Thymidylate kinase from Prochlorococcus marinus offers a chemically mixed site: the edge of a β-strand, flanked by a helix and a loop, with nonpolar patches scattered among charged side chains. A binder has to satisfy the strand's backbone and cover those patches without burying unpaired polar groups.

Target sequence: MKGIFLVLEGIDGCGKSTQIEHLAQWLPLSGLMPSAAKLFITREPGGTRLGKSLRQLLLGTSPTDESPKPLTELLLYAADRAQHVSQVIQPKINNGDWVISDRFSSSTLAYQGFGRRLDKSLIKELENIATQGITPDLTFLLEIPVSESIKRRENTRKDRIESEGEIFLKRVSDGFSYIAKNDNWLVIPANQKKDIVSKQIENKLINYFQNISSLKNERS

Starting minibinder, 67 residues: MRKLIVREFIRAAYEAGATEVMVKRLPPGPILPDPNDPAEFVVIAELDGETYYAYATEEELRERLRR

Backbone model:
């Protein structure tokens, strides 16, 4: 039986890592996973050893290093994703294991498409190649106001993408909202206490697997 | 003690840039080096070509979920 691929998306500071840490502990106890299934936690960019080098090129800041131009940036994200799908996501899902990724294909559309205003048709073609036919079973959008993202990231060291201004971040946020609506993602208001956010995610997962079980029974 | 290590382990691995973190339920029986270790789960992180391990009981995982 094929495993489950879950993705968390959202602008920087929305709490993805906190919720992924929670899911890593909760899912094995939830009764939702087959007992033999392993749970893998990964991220993009940087979910492979090659991807860590790509992550440094994409997110690193250095006065002495040349920053990638927007098209180069896009292609490096696609390369990271192609490696990640081939080496990590596809094999684990095919083995019946579950994967949670911190970001996936839609981050590129949000950041490079909406944020940098690159050609969205080009991005969709690249993502068809890079994802190699893999799509998430569920995607959660952790939604916070842009002002809250900026506040939460005050006094932290910012990577190259996080150093973009508020106008860029607003375009990215609008992009995620647009994608979530068109692709029927599960939108979680994340300007709440972390335990409330966690419970909402748990409930959505429980409901999803209950509905799948009911549909299978009705079709047979 | 083991519970604190597991949560801190996952967080630390993620913050350090681990490429992969795995959570697996251990099969029944004495499979650990210490056969009296009550652990029911193992958490494994891959970081910079090294593999790190943390073990946990179900109760250790459950107690954190109640907060």
């Amino acid at each position: 039986m094929k495993g489950i691929f879950l993705v968390l998306e959202g602008i920087d500071g929305c709490g993805k890592s906190t919720q992924i840490e929670h899911l890593a502990q909760w899912l094995p106890l939830s009764g939702l996973m087959p007992s033999a299934a392993k749970l893998f936690i990964t991220r993009e960019p940087g979910g492979t050893r090659l991807g860590k080098s790509l992550r440094q090129l994409l997110l690193g800041t250095s006065p002495t290093d040349e920053s990638p131009k927007p098209l180069t940036e896009l292609l490096l994200y696609a390369a990271d994703r192609a490696q990640h799908v081939s080496q990590v996501i596809q094999p684990k899902i095919n083995n019946g294991d579950w994967v949670i990724s911190d970001r996936f294909s839609s981050s590129t559309l949000a950041y490079q498409g909406f944020g940098r205003r690159l050609d969205k048709s080009l991005i969709k073609e690249l993502e068809n190649i890079a994802t190699q036919g893999i799509t998430p079973d569920l995607t959660f959008l952790l939604e916070i106001p842009v002002s809250e993202s900026i506040k939460r990231r005050e006094n932290t060291r910012k990577d190259r993408i996080e150093s973009e201004g508020e106008i860029f971040l607003k375009r990215v946020s609008d992009g995620f909202s647009y994608i979530a609506k068109n692709d029927n993602w599960l939108v979680i208001p994340a300007n709440q206490k972390k335990d409330i956010v966690s419970k909402q995610i748990e409930n959505k997962l429980i409901n999803y697997f209950q509905n799948i079980s009911s549909l299978k029974n009705e079709r047979s | 003690m083991r519970k604190l290590i597991v949560r801190e382990f996952i967080r630390a691995a993620y913050e350090a840039g681990a490429t992969e973190v795995m959570v697996k339920r251990l099969p029944p029986g004495p499979i650990l080096p210490d056969p009296n270790d009550p652990a029911e789960f193992v958490v494994i992180a891959e970081l910079d070509g090294e593999t790190y391990y943390a073990y946990a009981t179900e109760e250790e995982l459950r107690e954190r979920l109640r907060r």

All structures here are modeled, so read every effect on binding as a prediction, not a measurement.

The binder's first strand pairs with the target's, through backbone hydrogen bonds from Val21 to target Ile41 and from Val23 to target Leu39. Its first helix lies against target Glu21 and Ile41, and its second against target His22, Gln25, Trp26 and Leu29. Each variant is made from the template, meaning the best design so far, and compared with it.

## Variant 1: Gly49 to Ile

Mutating the binder's loop residue Gly49 to Ile lowers predicted affinity. The glycine only grazes target Arg49, and the variant cannot be placed reliably on the target. Glycine allows backbone angles that a β-branched residue resists, so the loop may be strained.

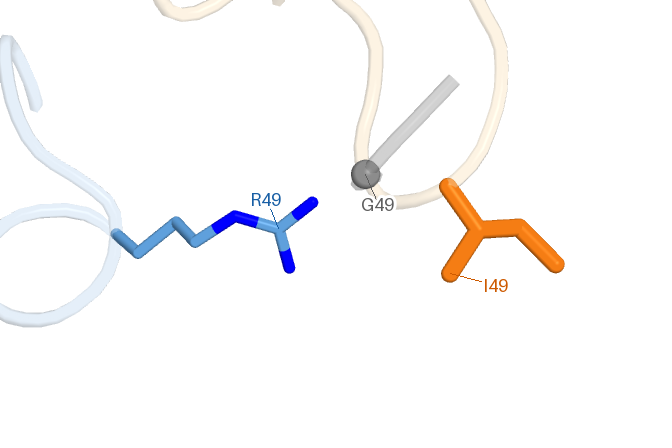
Gly49 to Ile near target Arg49, with the old residue in gray, the new one in orange and the target's in blue. These views use one predicted model apiece and draw its polar contacts as dashes; some don't hold up in repeat predictions, and the text doesn't count them.

## Variant 2: Ala18 to Trp

With Ala18 changed to Trp, the binder is predicted to bind more weakly. The alanine, in the loop before the first strand, has no lasting target contact, and the variant's binding geometry is uncertain. An indole may be too bulky for this turn.

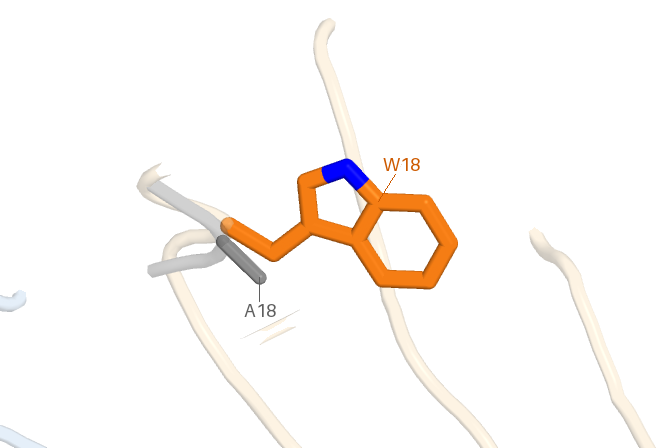
Ala18 to Trp, with no target residue near enough to draw.

## Variant 3: Tyr14 to Phe

Changing Tyr14 to Phe in the binder's first helix raises predicted affinity. Tyrosine rests against target Ser17 and Ile41 and hydrogen-bonds to Asp102; phenylalanine keeps Ile41 and trades the others for Arg43. Along the same helix, binder Val6 gains contact with target Gln25, and binder Arg7 with target Glu21 and Gln25. Binder Val23 and Leu65 lose target Ala24 and Gln25, respectively.

Perhaps the hydroxyl's bond does not repay the cost of taking it out of water, and the plain ring lets the helix settle better. This variant becomes the template.

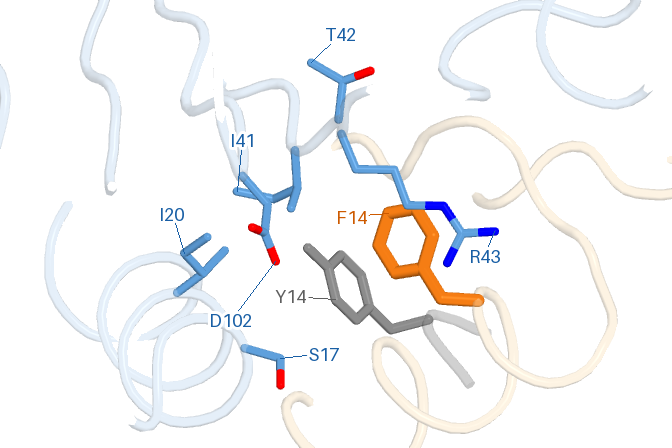
Tyr14 to Phe among target residues including Ser17, Ile41, Arg43 and Asp102.

## Variant 4: Arg7 to Leu, Arg64 to Tyr

Arg7 to Leu in the first helix and Arg64 to Tyr in the second make the binder much less likely to bind, by the model. Arg7 lies against target Glu21 and has a backbone hydrogen bond with Gln25, whereas leucine merely brushes Gln25. Tyr64 meets target Gln25 but gives up arginine's salt bridge to target Glu202. Binder Leu65 regains target Gln25, while binder Phe14 loses target Arg43. Either mutation could be responsible, and neither is kept.

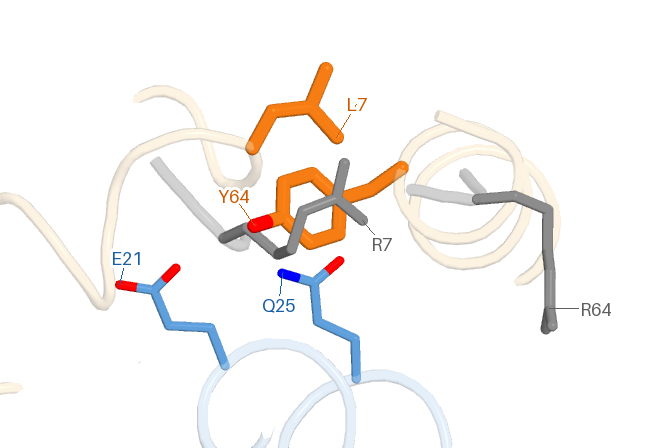
Arg7 to Leu and Arg64 to Tyr by target Glu21 and Gln25, with the old binder overlaid on the new pose.

## Variant 5: Val21 to Ser, Arg25 to Ile

Val21 to Ser and Arg25 to Ile, both in the binder's first strand, cut predicted affinity sharply. In the template, Val21 pairs with target Ile41 and Arg25 hydrogen-bonds to the backbone of target Pro28. The variant yields no dependable complex. Serine favors strands less than valine, and an isoleucine side chain cannot hydrogen-bond, so both are plausible causes.

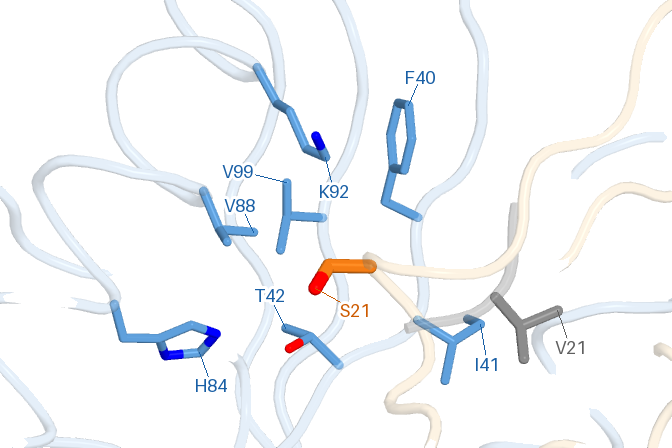
Val21 to Ser, overlaid on the template's pose, near target Phe40, Ile41 and Thr42.

## Variant 6: Ala18 to Asp, Arg62 to Trp

The binder carrying Ala18 to Asp and Arg62 to Trp is predicted to bind far more weakly. In the current template, loop residue Ala18 skims target Arg43, and Arg62 in the second helix leans on target Leu29. The variant's placement is too uncertain to assign contacts. Both replacements of Ala18 so far fit a need for a small residue, but Trp62 confounds this case.

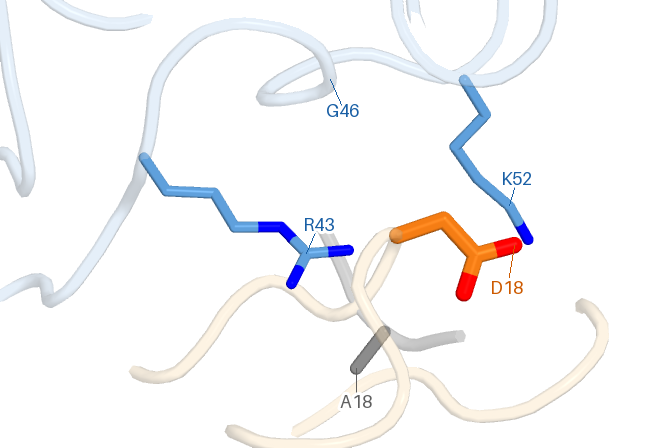
Ala18 to Asp, overlaid on the template's pose, near target Arg43, Gly46 and Lys52.

## Variant 7: Arg11 to Ala

When the first helix's Arg11 is mutated to Ala, predicted affinity falls steeply. Arginine lies along target Glu21, which alanine hardly reaches. A long, positive side chain probably supplies both contact surface and a complementary charge for this glutamate.

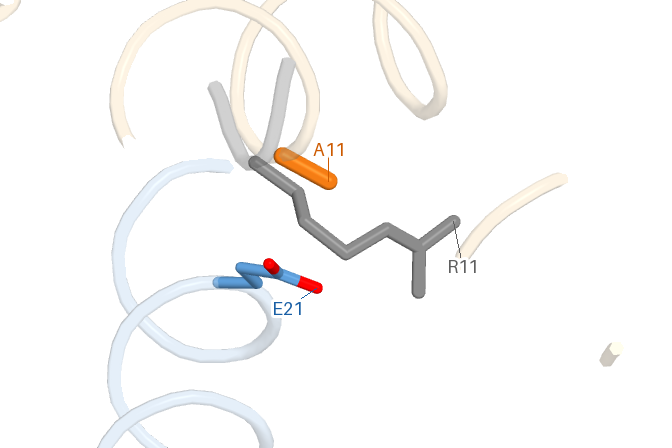
Arg11 to Ala opposite target Glu21.

## Variant 8: Val21 to Thr

Val21 to Thr leaves the binder much less likely to bind, by the model. Valine's backbone bonds to target Ile41; with threonine, no trustworthy arrangement emerges. The two residues have nearly the same shape, but threonine replaces a methyl with a hydroxyl. This suggests that the paired strand needs a nonpolar side chain here, which also fits the serine variant.

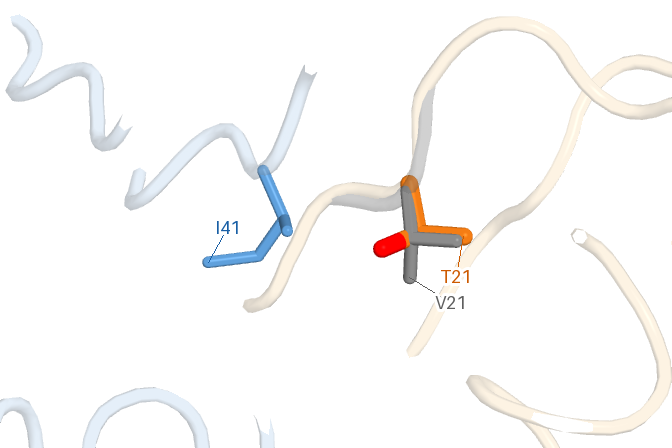
Val21 to Thr beside target Ile41.

## Variant 9: Arg67 to Lys

At the binder's C-terminus, Arg67 to Lys reduces predicted affinity. Arginine makes glancing contact with target Lys193 and Asp195, while lysine has no stable partner, and binder Leu65 loses target His22. Charge is conserved, so arginine's reach may matter, though such faint contacts explain little.

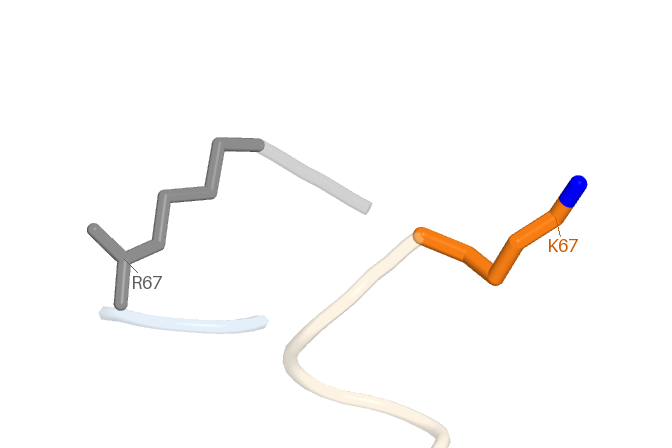
Arg67 to Lys, with the old binder overlaid on the new pose and no target residue near enough to draw.

## Variant 10: Val6 to Leu, Arg64 to Lys

Combining Val6 to Leu with Arg64 to Lys gives a binder predicted to bind much more weakly. Val6, in the first helix, sits against target Gln25. Arg64 forms a salt bridge with target Glu202, close to the like-charged Lys199. The variant has no well-defined position on the target. Even conservative mutations alter shape and reach, but their separate effects are unknown here.

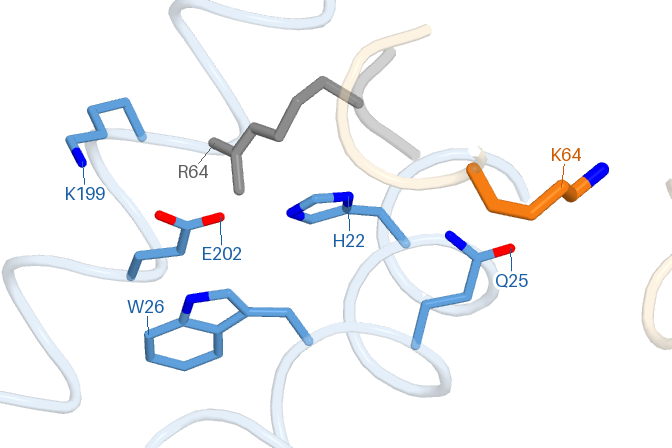
Arg64 to Lys, overlaid on the template's pose, near target His22, Gln25, Trp26, Lys199 and Glu202.

## Variant 11: Val43 to Ala

Val43 to Ala, in the second strand, makes the binder more likely to bind, by the model. Neither residue has a persistent target contact. Elsewhere, binder Leu65 regains target Gln25, and binder Asp48 loses its salt bridge with target Lys52. The contacts do not clearly explain the gain, which may reflect repacking within the binder. The template now carries Phe14 and Ala43.

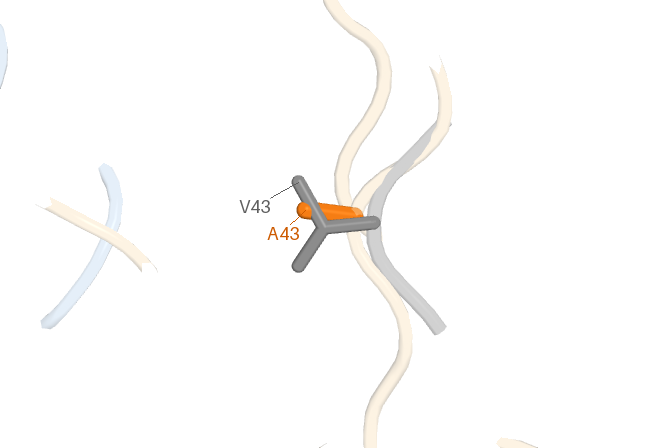
Val43 to Ala, with no target residue close enough to show.

## Variant 12: Ile5 to Thr

Mutating binder Ile5 to Thr, just before the first helix, brings predicted affinity down. Isoleucine has no regular target partner, and threonine only brushes target Gln25. The interface offers no clear reason; isoleucine may support the binder's own fold.

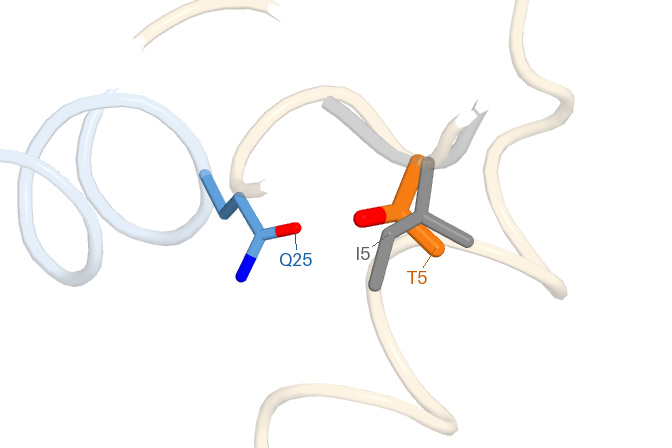
Ile5 to Thr near target Gln25.

## Variant 13: Thr19 to Tyr

With its loop residue Thr19 changed to Tyr, the binder is predicted to bind more weakly. Threonine nestles against target Gly47, Thr48 and Lys52 and makes a backbone hydrogen bond with Thr42. Tyrosine keeps Gly47 and Thr48 and reaches Arg49, but loses Lys52 and the hydrogen bond. The ring probably prevents the two loops from fitting as closely.

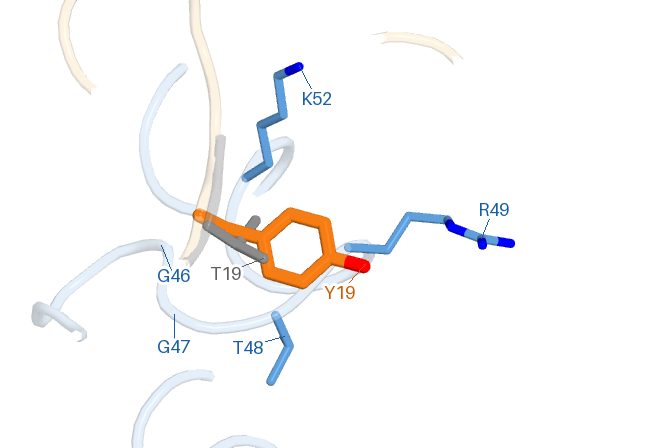
Thr19 to Tyr against target Gly46, Gly47, Thr48, Arg49 and Lys52.

## Variant 14: Lys24 to Arg, Arg64 to Asn

With Lys24 to Arg in the binder's first strand and Arg64 to Asn in its second helix, predicted affinity rises sharply. Arg24 lies against target Lys38 as lysine does, despite their like charges. In this template Arg64 only skims target Gln25, and so does asparagine. Binder Arg7 gains packing against that glutamine. These small shifts do not explain so large a gain, and neither mutation can be credited alone. Both join the template.

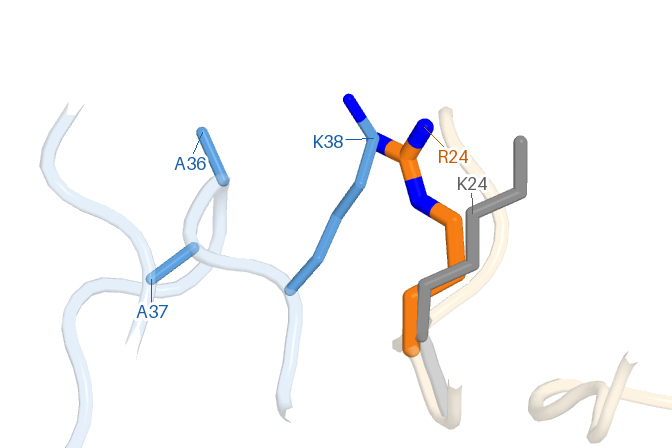
Lys24 to Arg beside target Ala36, Ala37 and Lys38.

## Variant 15: Arg24 to Trp, Phe41 to Ile

Changing binder Arg24 to Trp and Phe41 to Ile lowers predicted affinity. Tryptophan keeps the contact with target Lys38 without the like charge. In the second strand, Phe41 covers target Pro28 and Leu29, whereas isoleucine scarcely reaches Leu29. Binder Glu20 also loses target Phe40. Reduced nonpolar contact is a reasonable explanation, though tryptophan may contribute. The template stands.

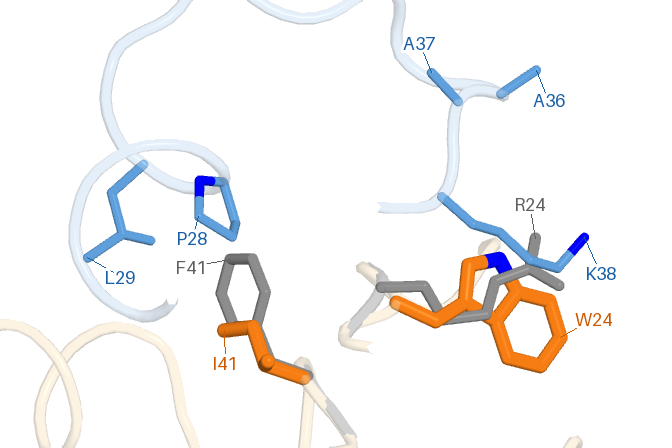
Arg24 to Trp and Phe41 to Ile near target Pro28, Leu29, Ala36, Ala37 and Lys38.

## What the predictions favor

The best design is variant 14, which carries Tyr14 to Phe, Lys24 to Arg, Val43 to Ala and Arg64 to Asn. It is predicted to bind far more tightly than the start, and its interface is modeled with confidence.

Final sequence: MRKLIVREFIRAAFEAGATEVMVRRLPPGPILPDPNDPAEFVAIAELDGETYYAYATEEELRENLRR

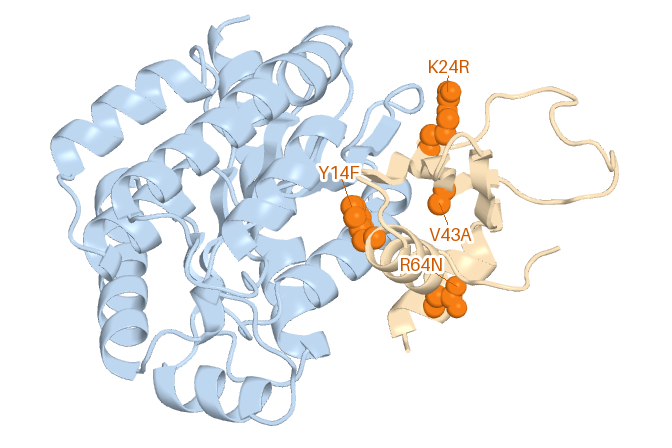
The final complex, with the target in pale blue, the binder in pale orange and side chains that differ from the start as orange spheres.

The predictions favor a binder strand paired with target Leu39 and Ile41, with nonpolar valine at binder position 21. On the first helix, they favor Phe14 against target Ile41 and Arg43, and long, positive Arg11 against target Glu21. Compact Ala18 and Thr19 suit the loop between these elements.

In the modeled complex, binder Val6 and Arg7 meet target Gln25, binder Arg25 bonds to the backbone of target Pro28, and the binder's nonpolar Phe41, Leu61 and Leu65 cover the target helix from His22 to Leu29, although none of these is tested alone. Binder Ala43 is favored over valine, and Arg24 and Asn64 are supported as a pair.

The predictions argue against adding a hydroxyl at binder position 14 or 21, placing bulky residues at loop positions 18, 19 or 49, or trimming Arg11. They also favor keeping binder Ile5 and Arg67, even though these make little contact with the target.